Engineer: The target is a sensor histidine kinase from Actinomycetota, possibly a single domain of it: MHCRLHTNGTPVALPSSYEVALLRAAQTSLSNVTRHARASTAVVTLGYLDTEVTLDIYDDGTGFDPTAVRPAPDGSGYGLTGLRERITALGGSMAVESAPGDGTAVAIRLPLTPEEIR

The starting nanobody, numbered sequentially along its chain, is: EVQLVESGGGLVQPGGSLRLSCAASGFNIDFFYLSWVRQAPGKGLEWVADIRGDRGYIYYVDSVKGRFTISRDNAKKSLYLQMNSLRAEDTAVYYCARSPYPGGGGGLFKHRGQGTLVTVSS

A model of the two together, with the target as the first chain:
């Protein structure tokens, strides 16, 4: 599997809590790709925007229907549920876009204040 | 259900202007990249412009830089492309699309509208 990293915008220092959350999000999402998606390519995009930092993880794998599959405590969906809770606790938000045969994209937004942007 | 509906195409003379609109529904447009993609007659798809966030990331293909402006309105869930100084080579069907990553590399054209035709001709 080929994994590529893109960085958009001018990097700024982030709070340690943001850095840990984004690192774990990338680890969880890429682990899901290797274990479940049968993807040939994954793309991680880190965006330093004017009012937020974004992390997007895309794979070209098998995908799934997120509205039809209920999260199970067996670990296959657990990482995304726990990740969403952690992102929300930091004031951010998370979206998952997937469909069978269409791959999967996970998008994360964490807000930046003027102090955090510095 | 994800829906993207383009409008604003038409026939225009070289040097003219058009403003394309895209109404988005069924998803939160604050996530992912939003794009304008075009397909000229007999050609493949070309990524024209990307936007993420209000103005945090904007990309244009070189051939339209300085002439086209991408923008969005979160309250109206809409994406726009202002096209100025139009040339014959801008003739294409224009699609708005949702992409998982920027820079003309996104392969997920599956989330796009029906397209709007722009014809630039004397």
């Amino acid at each position: 599997m080929h994994c590529r990293l893109h960085t958009n915008g001018t990097p700024v220092a982030l709070p340690s809590s943001y850095e840990v959350a984004l690192l774990r999000a990338a680890q969880t999402s890429l682990s899901n790709v290797t274990r479940h998606a049968r993807a040939s390519t994954a793309v991680v995009t880190l965006g330093y925007l004017d009012t937020e930092v974004t992390l997007d993880i895309y794979d070209d794998g098998t995908g799934f229907d997120p509205t039809a599959v209920r999260p199970a405590p067996d670990g296959s969906g657990y990482g995304l549920t726990g990740l969403r809770e952690r992102i929300t606790a930091l004031g951010g938000s998370m979206a998952v876009e997937s469909a069978p045969g269409d791959g999967t994209a996970v998008a994360i937004r964490l807000p930046l204040t003027p102090e955090e942007i510095r | 259900e994800v829906q993207l509906v383009e409008s604003g195409g038409g026939l225009v003379q070289p040097g003219g202007s058009l403003r394309l609109s895209c109404a988005a529904s069924g998803f939160n447009i604050d996530f992912f990249y939003l794009s304008w993609v075009r397909q000229a007659p007999g050609k493949g798809l070309e990524w024209v412009a990307d936007i993420r966030g209000d103005r945090g990331y904007i990309y244009y293909v070189d051939s339209v830089k300085g002439r086209f402006t991408i923008s969005r309105d979160n309250a109206k869930k809409s994406l726009y492309l202002q096209m100025n100084s139009l040339r014959a080579e801008d003739t294409a069907v224009y699609y708005c699309a949702r992409s998982p990553y920027p820079g003309g590399g996104g392969g997920l054209f599956k989330h796009r509208g029906q397209g709007t035709l722009v014809t630039v001709s004397s």

Analyst: Every structure here, and every gain, loss or lack of change, is estimated by computation rather than measured.

Engineer: What happens with R52G in the binder's CDR2, together with P100N in CDR3?

Analyst: This variant is a far poorer predicted binder than the start. Binder R52 forms a salt bridge with target D56 and lies against target T54, while binder P100 rests on target Y58. The variant has no reliable pose, so its contacts are unknown. Glycine cannot make the salt bridge, and asparagine lacks proline's rigid ring, so either could be responsible.

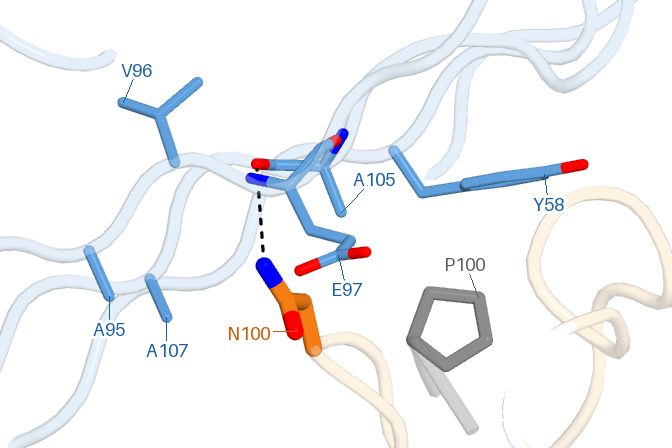
P100N near target Y58, E97 and A105, with the old side chain gray, the new one orange and target residues blue. Here and below, any dashes link polar atoms that lie close in one sampled model; a bond that most other predictions lack is treated as absent in the text.

Engineer: How does Y33D in CDR1 fare?

Analyst: It ranks far worse than the start. Binder Y33 hydrogen-bonds to target N8 and packs against target T45. The aspartate cannot be placed with confidence, but it is probably too short to do both jobs and has no ring for packing.

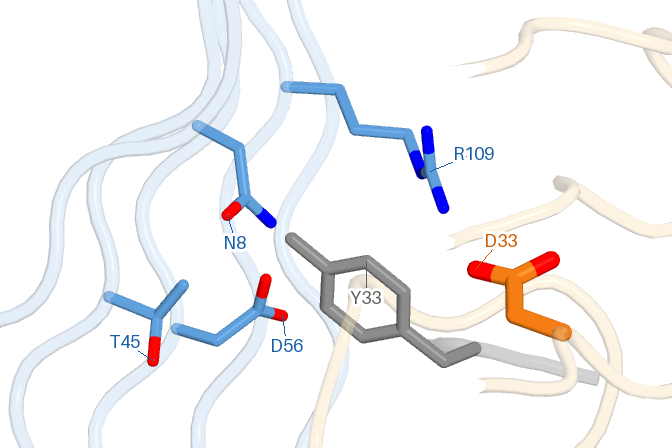
Y33D beside target N8, T45 and D56.

Engineer: And G56D in the binder's CDR2?

Analyst: That mutation is expected to hurt. Binder G56 only grazes target loop residues L49 and D50, and the variant's pose is uncertain, so the contacts explain little. An aspartate might repel target D50, or the binder's loop might need glycine's flexibility.

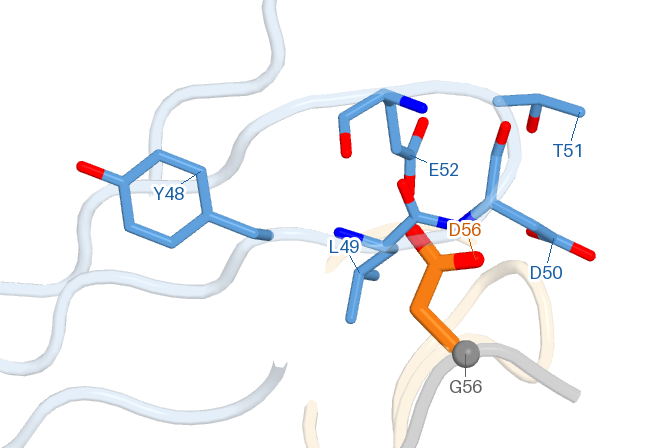
G56D laid onto the earlier design's pose, near target L49, D50 and E52.

Engineer: What about F31I in CDR1 with K110P in CDR3?

Analyst: The pair ranks far worse than the start. Binder F31 covers a patch made of target S93, M94, A95, A107 and R109, and binder K110 forms a salt bridge with target D102. No dependable pose emerges for the variant. Isoleucine may cover the patch poorly, while proline removes the charge and constrains the backbone, but their effects cannot be separated.

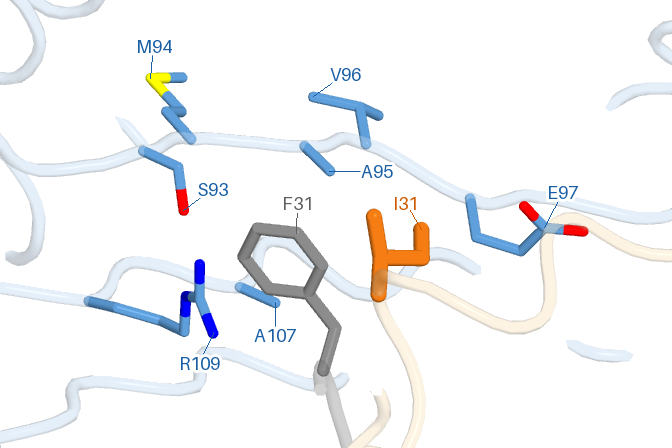
F31I among target S93, M94, A95, A107 and R109.

Engineer: Back in CDR1, what does Y33Q do?

Analyst: It gives a much poorer predicted binder, with no settled pose. Glutamine could in principle hydrogen-bond to target N8, but offers no flat ring to target T45. Since a neutral and an acidic replacement both fare badly, the tyrosine's shape probably matters.

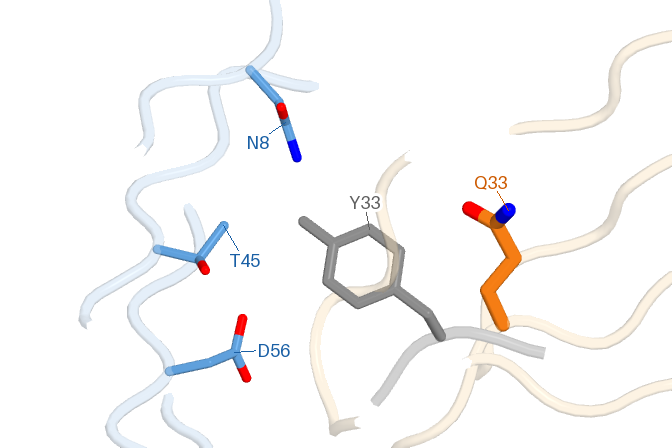
Y33Q with target N8, T45 and D56.

Engineer: Where does Y57H in CDR2 rank?

Analyst: Worse, so the start remains the best design so far. Binder Y57 lies against target N8. Histidine's smaller, more polar ring may cover that residue less well, although its placement is too uncertain to tell.

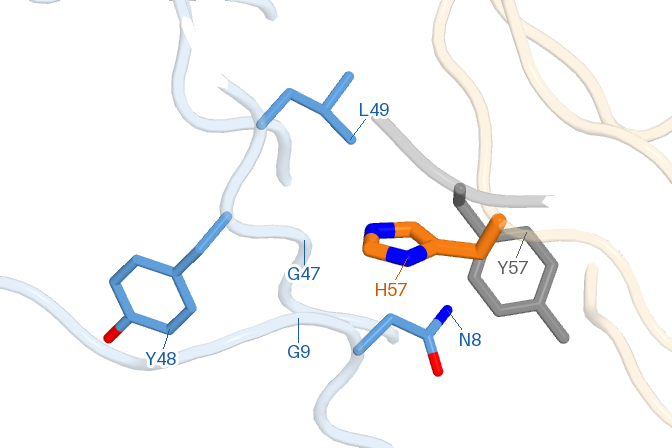
Y57H near target N8, G47 and L49.

Engineer: What comes of G105V and L108I, both in CDR3?

Analyst: This variant is a far better predicted binder, and both mutations are carried forward. Binder G105 has no steady target contact, whereas V105 packs against target H6 and makes a backbone hydrogen bond to target R4. Binder I108 rests on target Y58, as the leucine does. Elsewhere, binder K110 loses its packing against target D102 but keeps the salt bridge. Valine's branched side chain may steady the loop against the target strand, though neither mutation is tried alone, so the credit belongs to the pair.

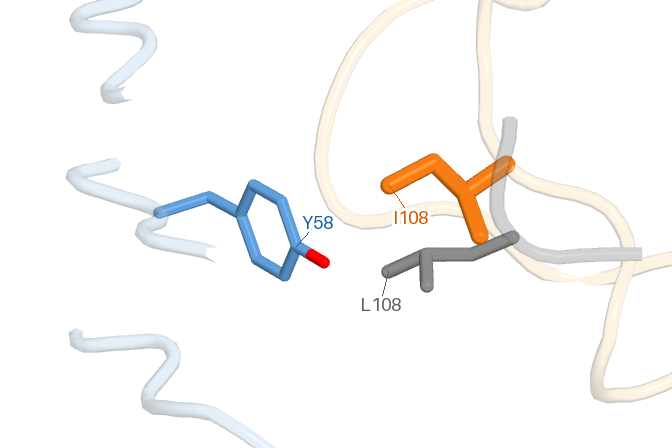
L108I beside target Y58, with the old binder laid onto the new pose.

Engineer: How does G56D behave on this new background?

Analyst: It ranks far worse than the best design so far. The glycine still just brushes target L49 and D50, and the variant again lacks a trustworthy pose. Charge repulsion and backbone strain remain plausible guesses.

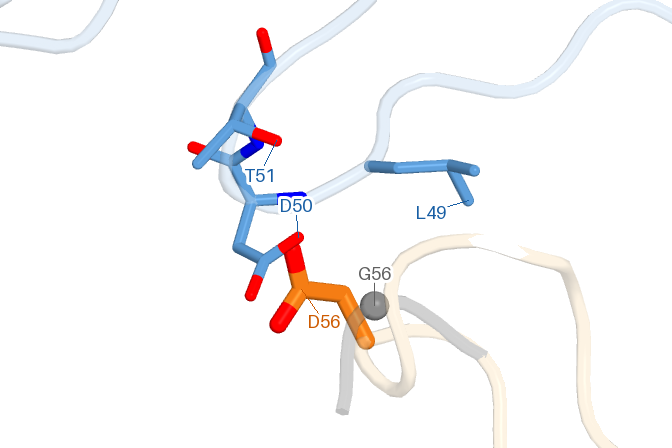
G56D laid onto the earlier design's pose, beside target L49, D50 and T51.

Engineer: And Y57A in CDR2?

Analyst: It is expected to hurt badly. Alanine removes the ring that lies on target N8, and the resulting pose is unresolved. Together with the histidine result, this suggests that the position favors a large aromatic surface.

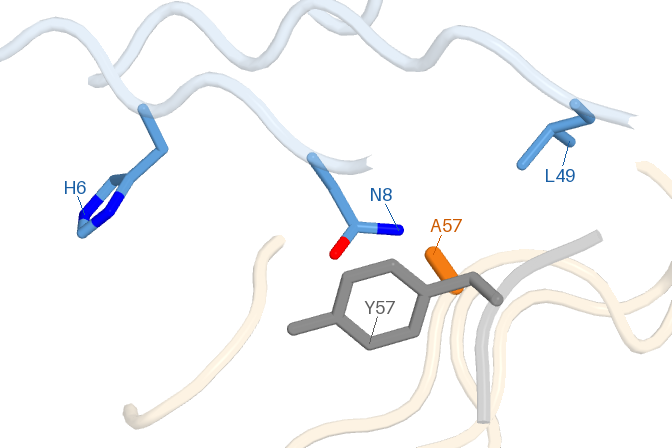
Y57A near target H6, N8 and L49.

Engineer: Suppose R52S in CDR2 is combined with P102Y in CDR3?

Analyst: That combination ranks far worse. In the best design so far, binder R52 touches target L49 and T54 and pairs with target D56, while binder P102 sits against target H6, rather than T45 as in the start. The new contacts are uncertain. Serine cannot replace the charge, and tyrosine might crowd or reshape CDR3, so both are suspects.

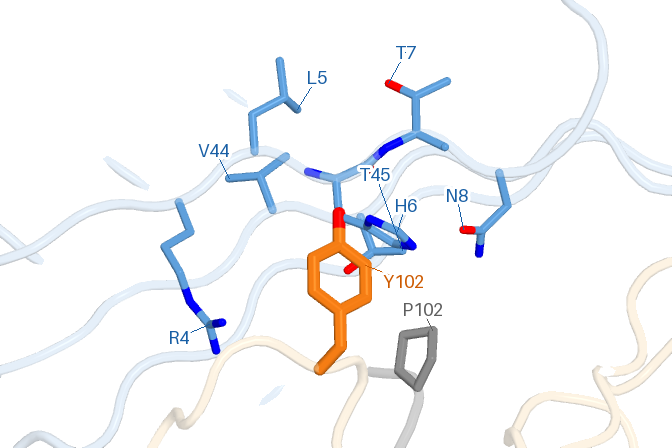
P102Y laid onto the earlier design's pose, near target R4, H6 and T45.

Engineer: What about F31M in CDR1 with P100S in CDR3?

Analyst: The result is a poorer predicted binder. Binder M31 reaches the same target patch as the phenylalanine, and S100 still meets target Y58. Further along CDR3, however, P102 loses its contact with target H6, and V105 loses its backbone hydrogen bond to target R4. Proline at position 100 may hold the loop in shape, but methionine could also contribute to the decline.

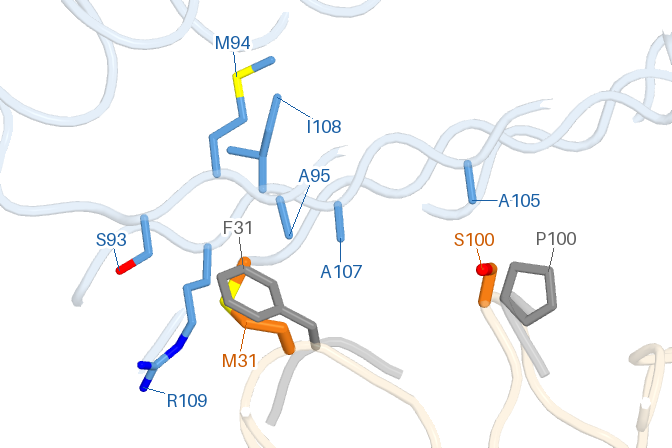
F31M and P100S, with target S93, M94, A95, A107 and R109.

Engineer: What does F32Y in CDR1 do?

Analyst: It is expected to help, and it joins G105V and L108I in the best design so far. Binder F32 packs against target E97, whereas Y32 hydrogen-bonds to it. Tyrosine keeps the ring and adds a hydroxyl, which likely makes it a more suitable partner for the carboxylate. This mutation comes alone, so the gain is its own.

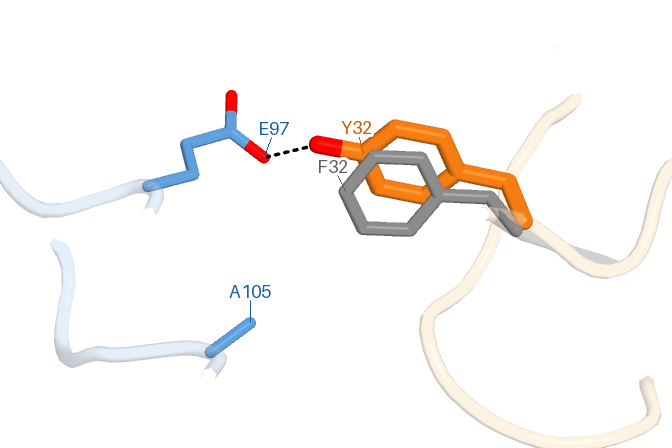
F32Y beside target E97 and A105.

Engineer: How about F31R in CDR1 plus R98N in CDR3?

Analyst: This variant ranks far worse than the best design so far and cannot be confidently positioned. Arginine would bring a positive charge to the partly nonpolar patch under binder F31, next to target R109. Asparagine gives up the salt bridge from binder R98 to target E97. Either change could account for the drop.

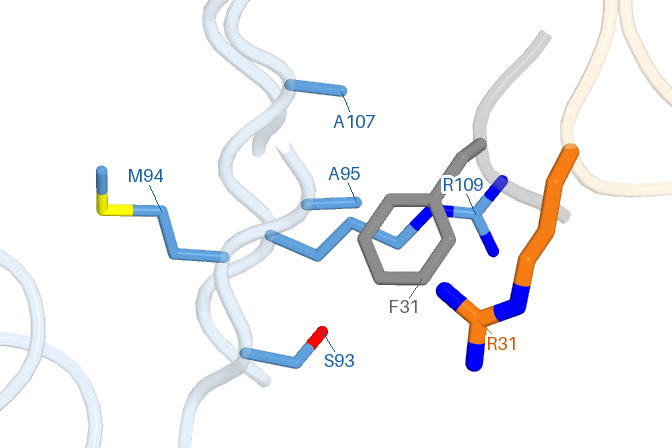
F31R among target S93, M94, A95, A107 and R109.

Engineer: And R55N in CDR2?

Analyst: It makes a much poorer predicted binder. Binder R55 has only marginal contact with target D50, and the variant has no clear pose, so the contacts do not explain so large an effect. Longer-range attraction to that acidic loop is one possibility.

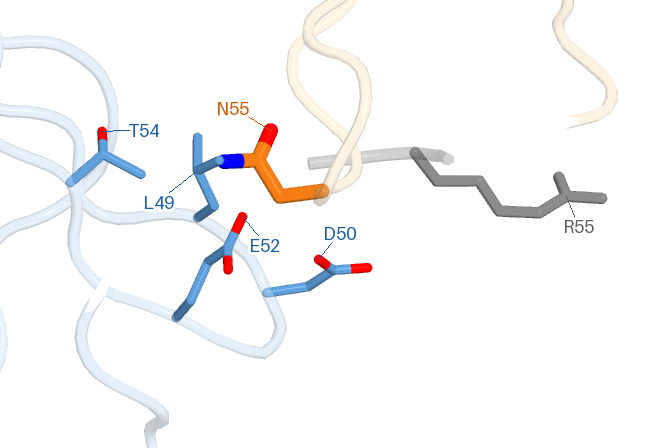
R55N laid onto the earlier design's pose, near target L49, D50 and E52.

Engineer: What happens with F31L alone in CDR1?

Analyst: It is expected to hurt a great deal. Phenylalanine spans target S93, M94, A95, A107 and R109, while the leucine variant yields no reliable arrangement. Leucine is also hydrophobic, so hydrophobicity alone seems insufficient. The patch probably favors the reach and flat face of the ring.

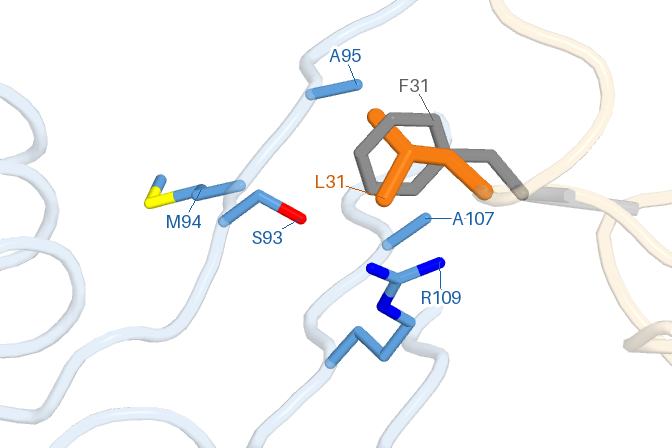
F31L with target S93, M94, A95, A107 and R109.

Engineer: How does R52K in CDR2 compare?

Analyst: It ranks worse. Lysine keeps the salt bridge with target D56 and the packing against target L49 and T54, so the contacts do not account for the difference. Arginine's broad, flat charged group may offer better hydrogen-bond geometry.

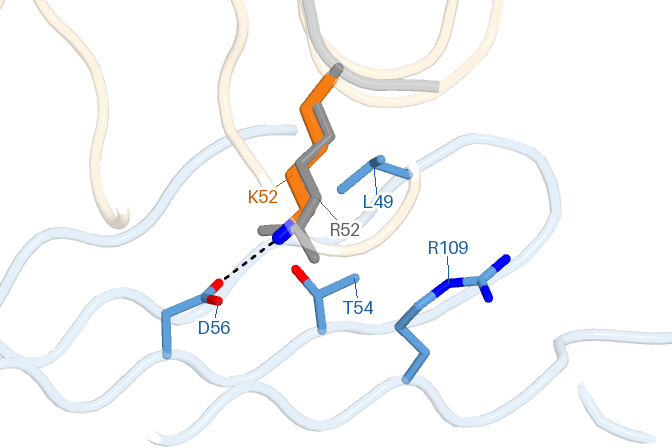
R52K beside target L49, T54 and D56.

Engineer: What about G56D in CDR2 with V105G in CDR3?

Analyst: Together they give a far poorer predicted binder, whose pose is uncertain. Binder V105 meets target H6 and bonds through its backbone to target R4, and glycine removes its side chain and may loosen the loop. But G56D, near target L49 and D50, already ranks worse alone, so this does not isolate the valine's worth.

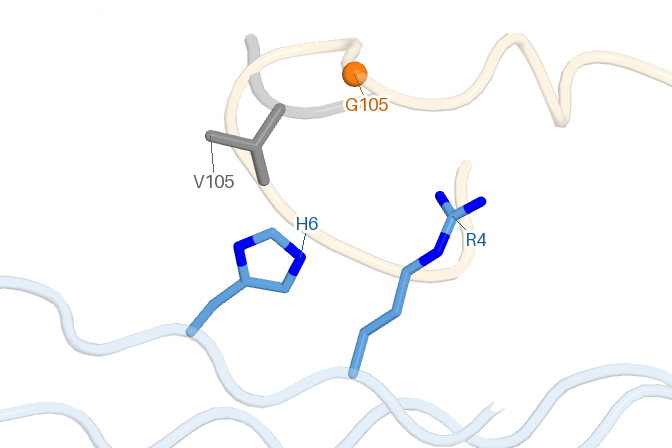
V105G beside target R4 and H6.

Engineer: And R52H in CDR2 with R98H in CDR3?

Analyst: They are expected to hurt severely. Binder R52 and R98 form salt bridges with target D56 and E97, respectively. Histidine is shorter and mostly uncharged at neutral pH, so it probably sustains neither. There is no dependable pose to confirm that, and the blame cannot be divided.

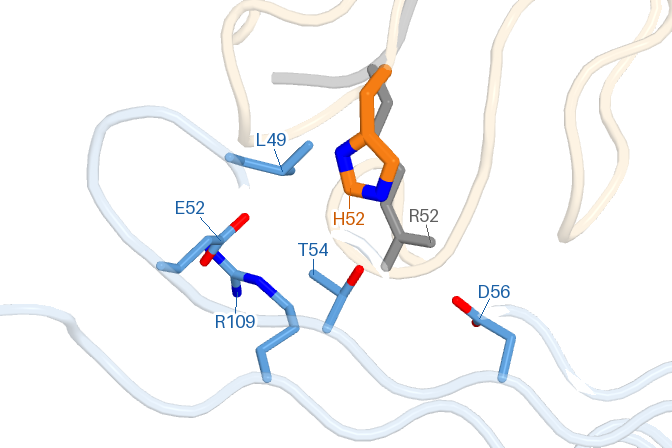
R52H laid onto the earlier design's pose, near target L49, T54 and D56.

Engineer: What does Y101W in CDR3 do?

Analyst: It ranks far worse. Binder Y101 nestles against target V43 and Y58. The bulkier tryptophan may not fit there, though its own contacts cannot be read with confidence.

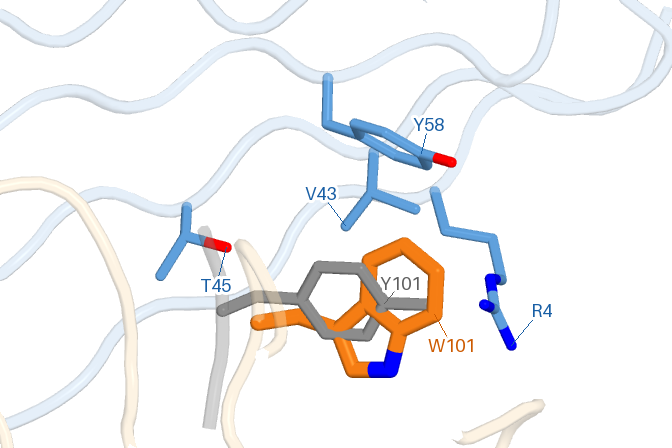
Y101W near target V43, T45 and Y58.

Engineer: Which design is best overall?

Analyst: The one carrying F32Y, G105V and L108I. It is a far better predicted binder than the start, and its interface is modelled with moderate confidence. Its sequence is: EVQLVESGGGLVQPGGSLRLSCAASGFNIDFYYLSWVRQAPGKGLEWVADIRGDRGYIYYVDSVKGRFTISRDNAKKSLYLQMNSLRAEDTAVYYCARSPYPGGVGGIFKHRGQGTLVTVSS

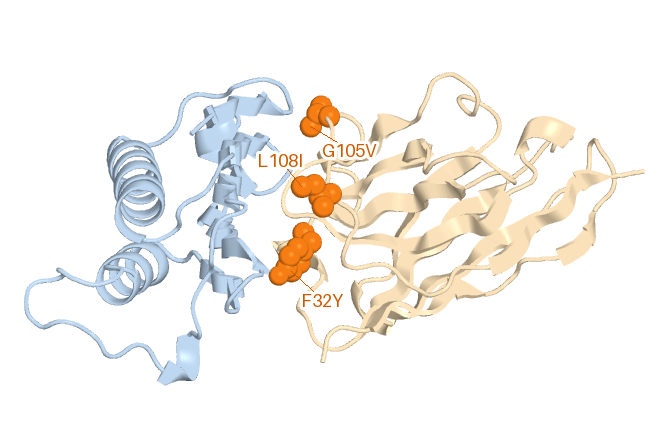
The whole final complex, with the target pale blue, the binder pale orange and side chains that differ from the start as orange spheres.

Engineer: So what does this target want from a binder?

Analyst: The predictions favor aromatic side chains laid across the target's strands. On the binder, that means phenylalanine at 31 for the patch around target A95 and A107, tyrosines at 32 and 33 to hydrogen-bond to target E97 and N8, and tyrosines at 57 and 101 to cover target N8 and the V43 and Y58 pair.

They also favor complementary charges, most clearly arginine at binder 52 facing target D56. Binder R98, K110 and D30 pair with target E97, D102 and R109, though none is tested alone. In CDR3, the preferred combination has V105 against target R4 and H6 and I108 on target Y58, with the prolines at 100 and 102 retained.

The predictions argue against shrinking the rings at binder 31, 33 and 57, putting tryptophan at 101, placing aspartate at 56, or replacing the arginines at 52 and 55. Even conservative swaps and residues at the rim of the interface can carry a large predicted cost.